Client: The target is the small subunit of nitrite reductase (NADH) from Actinomycetota.

Target sequence: MTAQVQARWTAVCRYDDLIPERGVAALVDGAAVAVFRTHDGQLYALSNLDPFSSASVLSRGIVGDRGGRPTVASPIYKQVFDLTTGICLDDPTVSVPTYPVRLVDGAVEVCSP

Starting minibinder sequence: QKILHNFMKNLMKKLNPEQRKIAKKYLVILYHVESELIIRALKKGFTYIEVDKMLDKLRDFFRKLMREFVKTGNALSDEEIKKLLKEMVEKLLQ

Backbone model:
């Protein structure tokens, strides 16, 4: 997503504190956002809200791979979300919001909508 | 996450089918309580590192409850286990 000049970037954690294949939860403008670092060092940010359970737990999910697509499985009912698009691979009519994420001087920043 | 996954996998081997249904419900309750802990701790200004440590302690407590369930065969109601987990959350948040 191309951010506008007025976009706000929130520093949410240090890159080196992220364990590969694990997520952390952070507040971005009052909303819980899950931030993941995959084994190849890439960063992804999704809403932490699992739409199937209504629980804010996606940061506790299991990071994986489906056919080369990085994924996270919700810990509750195990639905799998594409980390790039937020689309549920088990039910493509369902998605979670994604957030732009970047690395600046060792800080992981997430863009507010 | 792998620690709890492996723990539950091994726990289920010791349970009959009805007990396995109960344990799966307890796990769902745990995750909903974790959701509450995450939101409340973040809003109180705890760092992501502190929140992870709190979640680990909550999971330690949950695993102790599950070991007691296997040992005694006595099933707590959904409301009783939720109450115990929420009480632990209050202790963790001080």
């Amino acid at each position: 997503m191309t951010a506008q000049v007025q976009a706000r970037w929130t520093a949410v954690c240090r890159y080196d504190d992220l364990i590969p294949e694990r997520g952390v939860a952070a507040l971005v403008d009052g909303a819980a956002v899950a931030v993941f670092r995959t084994h190849d060092g890439q960063l992804y940010a999704l809403s932490n809200l699992d739409p199937f359970s209504s629980a804010s737990v996606l940061s506790r999910g299991i990071v994986g791979d489906r056919g080369g697509r990085p994924t996270v499985a919700s810990p509750i009912y195990k639905q799998v979300f594409d980390l790039t698009t937020g689309i549920c691979l088990d039910d493509p009519t369902v998605s979670v919001p994604t957030y732009p994420v970047r690395l600046v001087d060792g800080a992981v920043e997430v863009c507010s909508p | 996450q792998k620690i709890l996954h492996n723990f539950m996998k091994n726990l289920m081997k010791k349970l009959n089918p009805e007990q396995r249904k109960i344990a799966k419900k307890y796990l769902v309750i745990l995750y909903h309580v974790e959701s509450e802990l995450i939101i409340r701790a973040l809003k109180k200004g705890f760092t992501y590192i502190e929140v992870d440590k709190m979640l680990d302690k909550l999971r330690d407590f949950f695993r102790k409850l599950m070991r007691e369930f296997v040992k005694t065969g006595n099933a707590l109601s959904d409301e009783e286990i939720k109450k115990l987990l929420k009480e632990m959350v209050e202790k963790l948040l001080q």

Consultant: Every structure and effect described here comes from a computed prediction of the interface, not from measurement.

Client: What does the binder substitution L55→S in helix 3 do?

Consultant: It makes a poorer predicted binder, so the starting design stays. L55 rests against target R60, and serine keeps that contact while adding a hydrogen bond. Elsewhere, binder V28 leaves target I76 as other contacts form, so the cause is unclear.

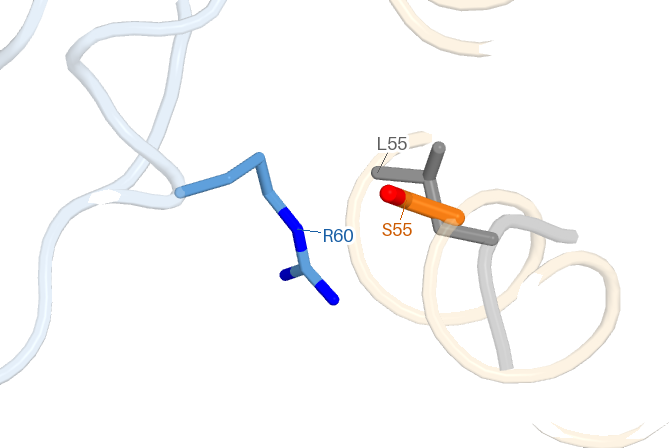
L55→S beside target R60, with the old side chain gray, the new one orange and target residues blue. Only one of the repeated predictions is pictured each time, with dashes for its possible hydrogen bonds; the discussion ignores those that don't recur across predictions.

Client: And Y48→P, in the same helix?

Consultant: This candidate comes out far ahead in the prediction and becomes the best design so far. Tyrosine touches target C13, D17 and V24, hydrogen-bonding to D17 and the R14 backbone. Proline gives up those bonds and settles against target V12, V24, A25 and A26. A compact nonpolar ring probably fits these small, hydrophobic strand residues better.

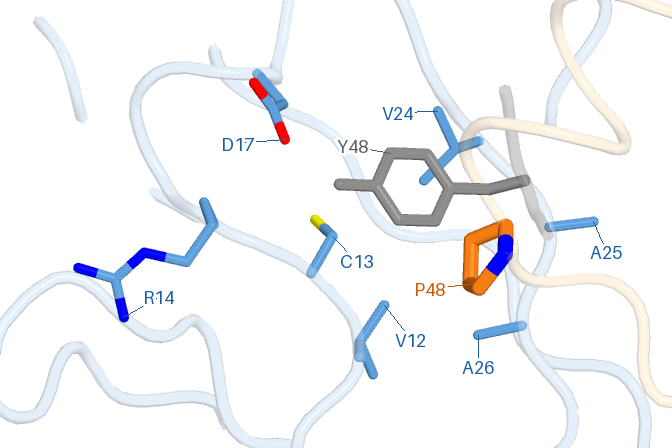
Y48→P with target V12, C13, R14, D17, V24, A25 and A26.

Client: With P48 carried forward, what about I39→W in helix 2?

Consultant: The prediction is about level, and I39 stays. Tryptophan keeps isoleucine's contact with target S56 and extends to target A31 and A32, but covering that extra surface brings no evident benefit.

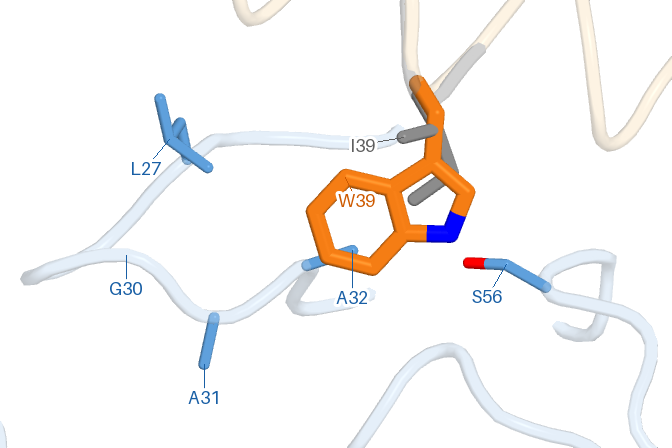
I39→W with target L27, G30, A31, A32 and S56.

Client: How does K43→Q/D56→E fare?

Consultant: The calculation has no real preference, so neither is kept. In helix 2, K43 only grazes target L27, and glutamine finds no lasting partner. In helix 3, either acid at 56 forms salt bridges with target R22 and R60, so the extra length seems tolerated.

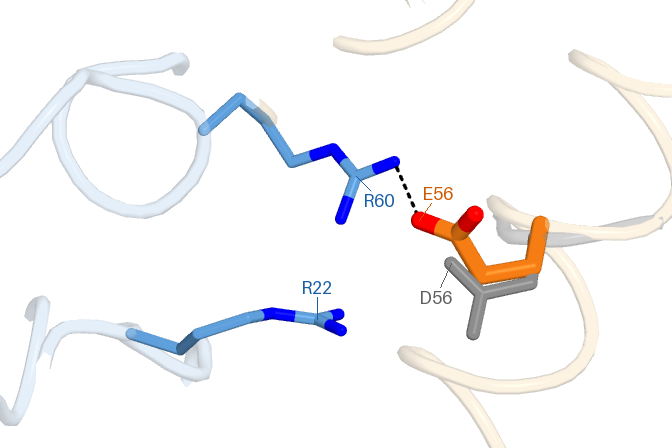
D56→E with target R22 and R60.

Client: What about Q1→S, in the binder's opening loop?

Consultant: It makes little predicted difference and is not adopted. Glutamine lies against target R60 and G61, whereas serine hydrogen-bonds to the G61 backbone, apparently an even trade.

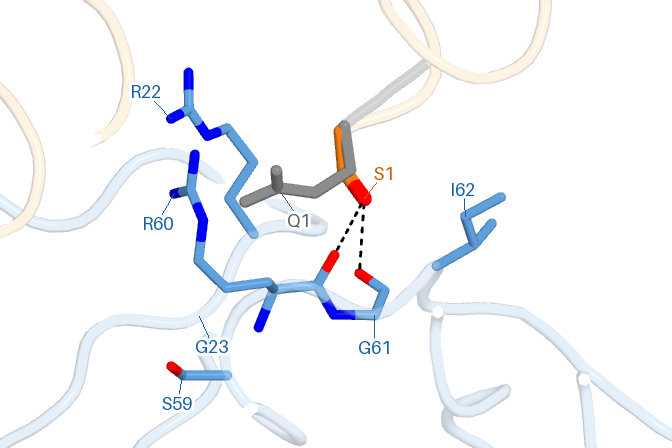
Q1→S with target R22, G23 and S59 through I62.

Client: And S35→V in helix 2?

Consultant: That is strongly disfavored by the calculation, so S35 stays. Serine nestles against target A55 and S56 and hydrogen-bonds to the S56 backbone. Valine still touches S56 but loses the bond and the A55 contact, while binder I39 also leaves S56. The site seems to need a small hydroxyl-bearing side chain, and valine is branched and nonpolar.

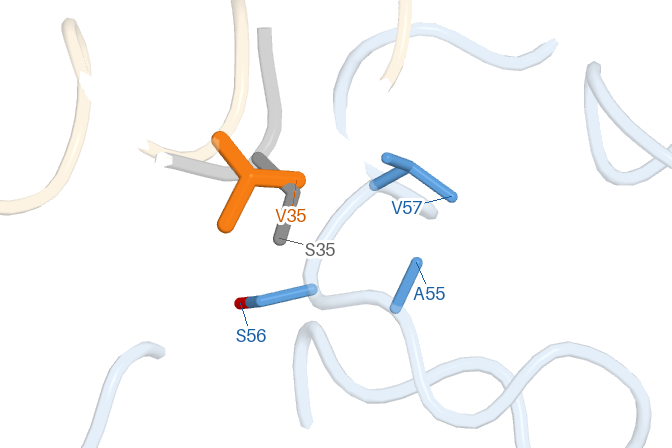
S35→V with target A55, S56 and V57.

Client: What happens with H32→I, a turn earlier?

Consultant: The candidate roughly ties with the best design so far, which stands. Histidine touches target I76, while isoleucine has no consistent contact, suggesting that this interaction is dispensable.

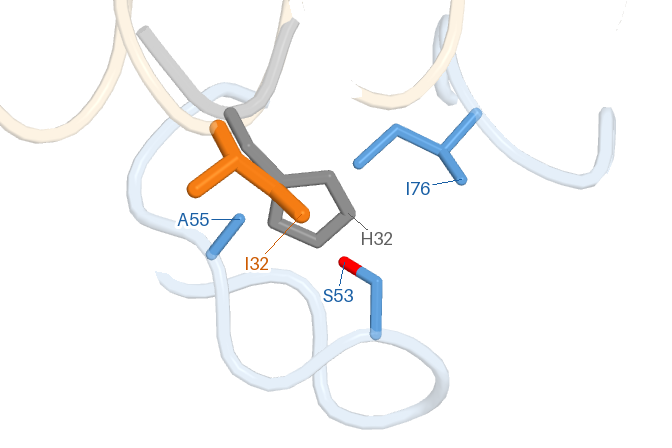
H32→I with target S53, A55 and I76.

Client: How about D52→N/R59→E in helix 3?

Consultant: The pair gives a better predicted binder and becomes the best design so far. Binder R59 puts a positive charge near target R60, and glutamate turns that repulsion into a salt bridge. At 52, asparagine trades salt bridges with target R22 and R60 for hydrogen bonds to R60 and the G23 backbone, still touching V24. The charge reversal is a plausible explanation, but neither substitution is seen alone.

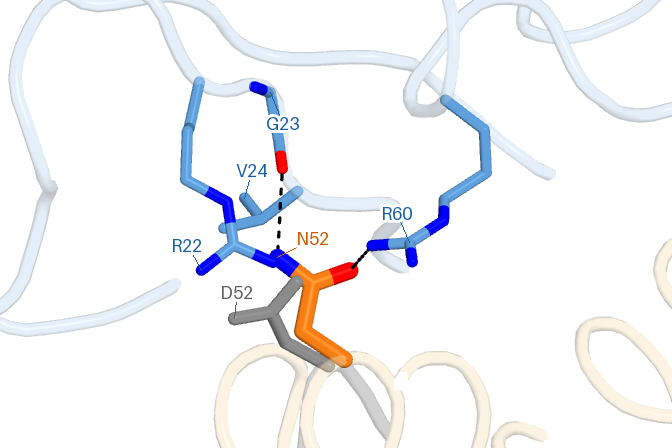
D52→N with target R22, G23, V24 and R60.

Client: Building on P48, N52 and E59, what does E34→W do?

Consultant: It is predicted to destabilize the complex and is dropped. From helix 2, E34 forms a salt bridge with target R60. Tryptophan leans on target R60 and P75 instead, and that contact apparently cannot replace the charge pairing.

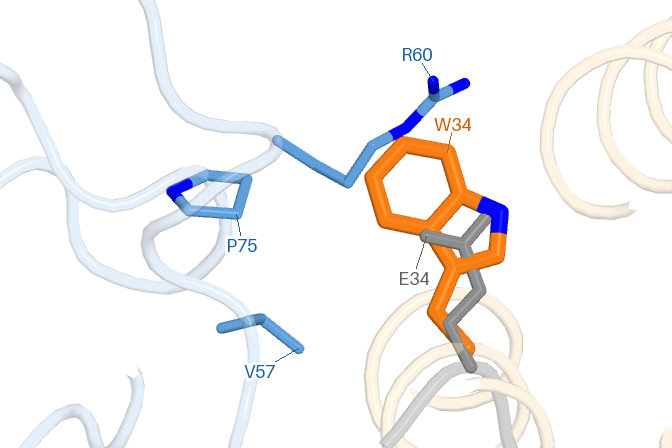
E34→W with target V57, R60 and P75.

Client: And Y31→H/N52→D?

Consultant: The prediction hardly moves, so neither is carried forward. In helix 2, histidine keeps tyrosine's contacts with target P75 and I76. Aspartate regains its salt bridges with target R22 and R60 in place of asparagine's hydrogen bonds, while binder E34 loses its bridge. Position 52 seems to accept either arrangement.

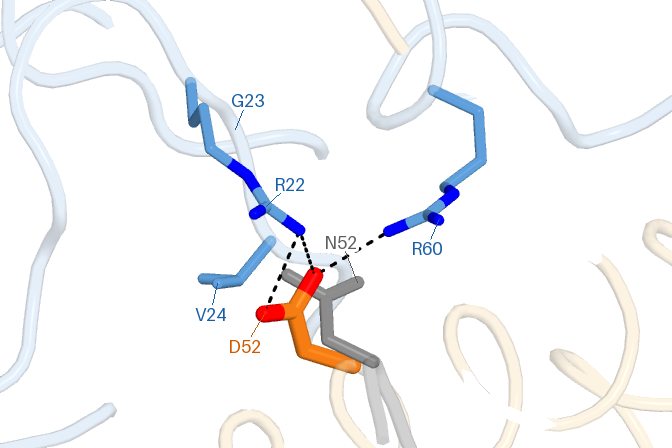
N52→D with target R22, G23, V24 and R60.

Client: What comes of P48→L/E59→H?

Consultant: This candidate falls far behind in the prediction and is set aside. Leucine touches target C13, V24 and A26 but loses V12 and A25, and binder N52 parts from target G23 and V24. Histidine merely brushes target R60, with no salt bridge. Both the bulk at 48 and the lost charge at 59 may contribute.

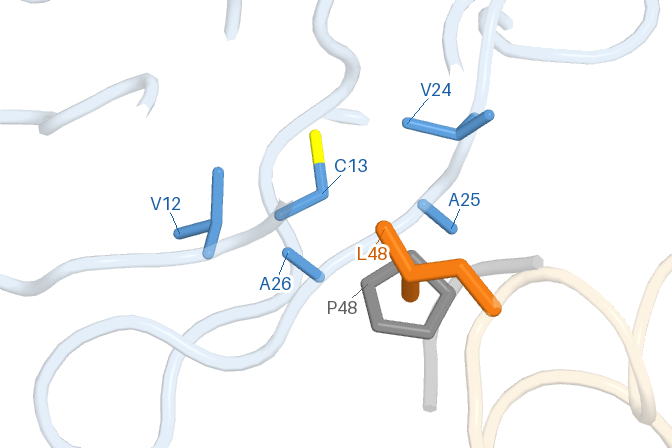
P48→L with target V12, C13, V24, A25 and A26.

Client: What does L55→S do in the best design so far?

Consultant: Here it is about neutral in the calculation, and L55 stays. Both side chains contact target R60, and binder H32 gains a hydrogen bond to the target S53 backbone. The same substitution is disfavored in the starting design, so its effect appears to depend on the surrounding residues.

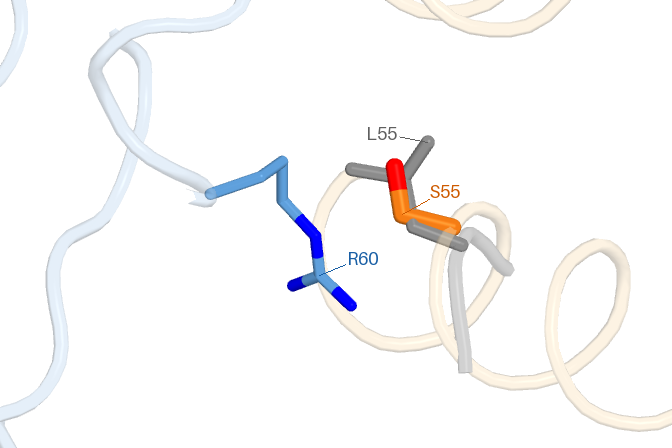
L55→S beside target R60.

Client: And L55→F?

Consultant: Phenylalanine gives a poorer predicted binder and is not kept. It still meets target R60, but binder N52 loses its hydrogen bond to that arginine and its contact with target V24, and binder I39 leaves target S56. The larger ring may disturb its neighbors.

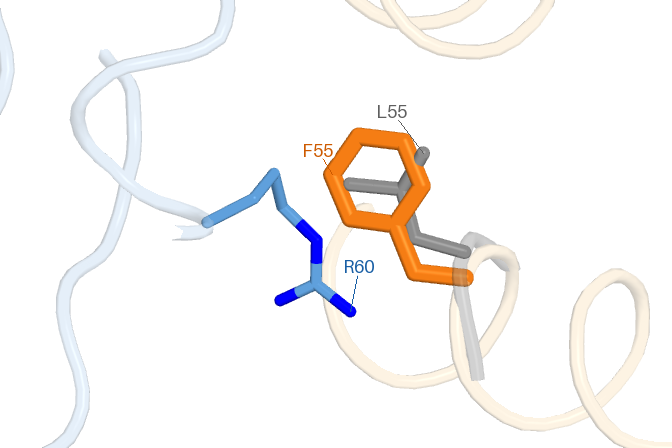
L55→F beside target R60.

Client: How does Y31→W compare?

Consultant: It comes out about even, so Y31 remains. Tryptophan keeps the contacts with target P75 and I76, reaches R60 and hydrogen-bonds to the P75 backbone. The site seems to accommodate aromatic rings of different sizes without rewarding the additions.

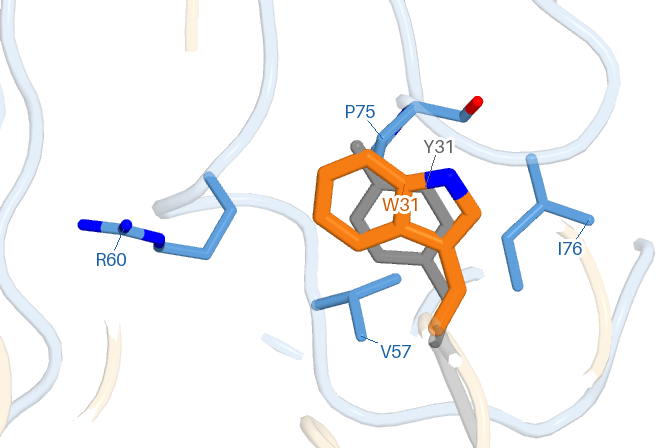
Y31→W with target V57, R60, P75 and I76.

Client: What about P48→V?

Consultant: Predicted binding is essentially unchanged, and P48 stays. Valine holds on to target V24 and A26, exchanging V12 and A25 for C13. This suggests that compact nonpolar character matters more than proline's particular ring.

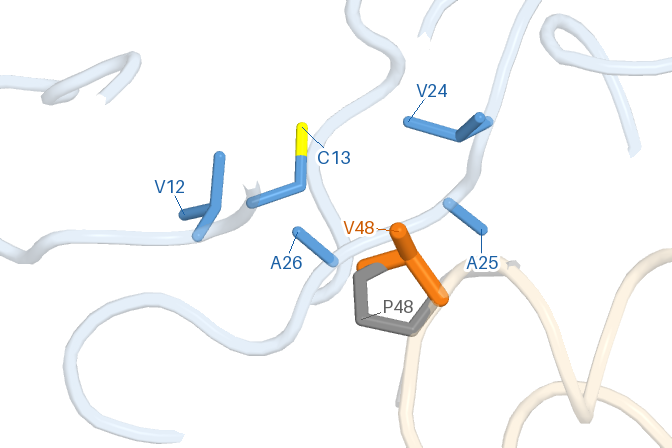
P48→V with target V12, C13, V24, A25 and A26.

Client: And K43→M/P48→Y?

Consultant: The calculation disfavors the pair, and neither is adopted. Methionine, like lysine, only skims target L27. Tyrosine recovers its hydrogen bonds to target D17 and the R14 backbone but loses A25 and A26, and binder N52 slips off target V24. Tyrosine is the likelier cause, given the effect of Y48→P alone.

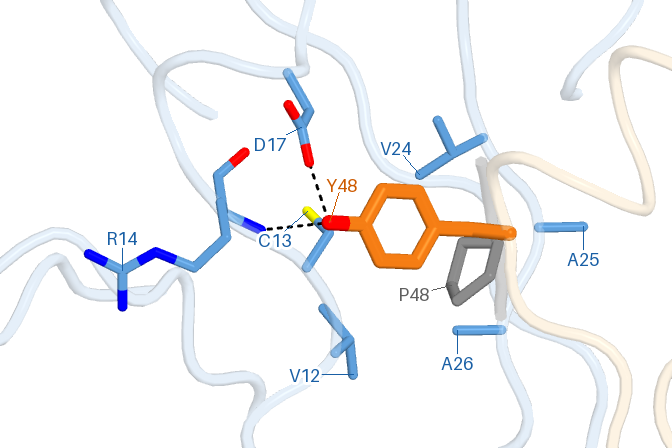
P48→Y with target V12, C13, R14, D17, V24, A25 and A26.

Client: What does K2→E/Y31→H give?

Consultant: It is neither favored nor disfavored, so the best design so far stands. In helix 1, K2 touches target I62, a contact glutamate does not maintain. Histidine again sits against target P75 and I76. Binder E34 loses its salt bridge with target R60 at no clear cost, so the setback with E34→W may also involve tryptophan's bulk.

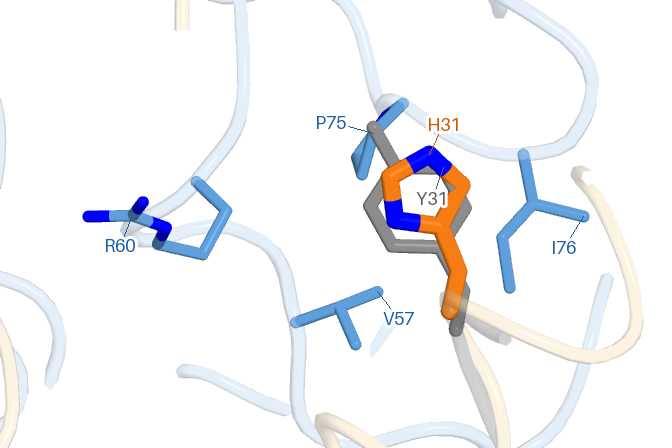
Y31→H with target V57, R60, P75 and I76.

Client: And K2→E alone?

Consultant: It is a comparable predicted binder and is not retained. The contact with target I62 disappears again, so lysine seems to contribute little there.

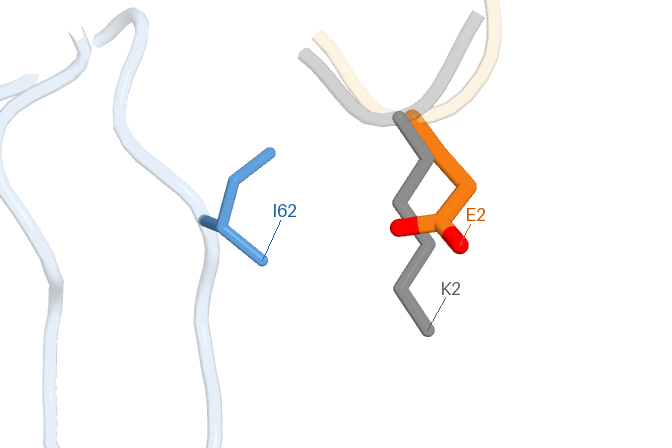
K2→E beside target I62.

Client: Which design is best overall?

Consultant: The one carrying Y48→P/D52→N/R59→E, which comes out far ahead of the start and has a confidently predicted interface.

Its sequence is: QKILHNFMKNLMKKLNPEQRKIAKKYLVILYHVESELIIRALKKGFTPIEVNKMLDKLEDFFRKLMREFVKTGNALSDEEIKKLLKEMVEKLLQ

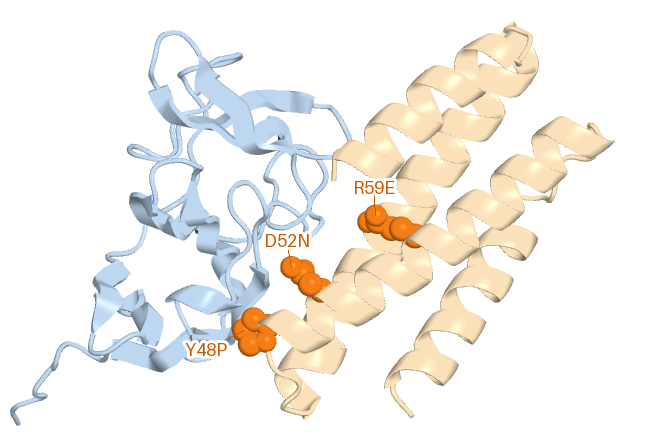
The final complex, with the target pale blue, the binder pale orange and side chains that differ from the start as orange spheres.

Client: What does this target want from a binder?

Consultant: The predictions favor a compact nonpolar residue, proline or valine, at binder position 48, facing target V24 and A26. They also favor serine at 35, where it can hydrogen-bond to the target S56 backbone.

Around target R22 and R60, the favored design offers acidic and polar side chains: glutamate at 34 and 59, asparagine or aspartate at 52, and an acid at 56, although the evidence for 52, 56 and 59 comes only from paired substitutions. Leucine is the safest choice at 55, and several aromatic rings serve at 31 against target P75 and I76. Binder positions 1, 2, 32, 39 and 43 appear more permissive.

The predictions argue against tyrosine, and possibly leucine, at 48, valine at 35, large rings at 34 or 55, and probably a positive charge at 59 beside target R60.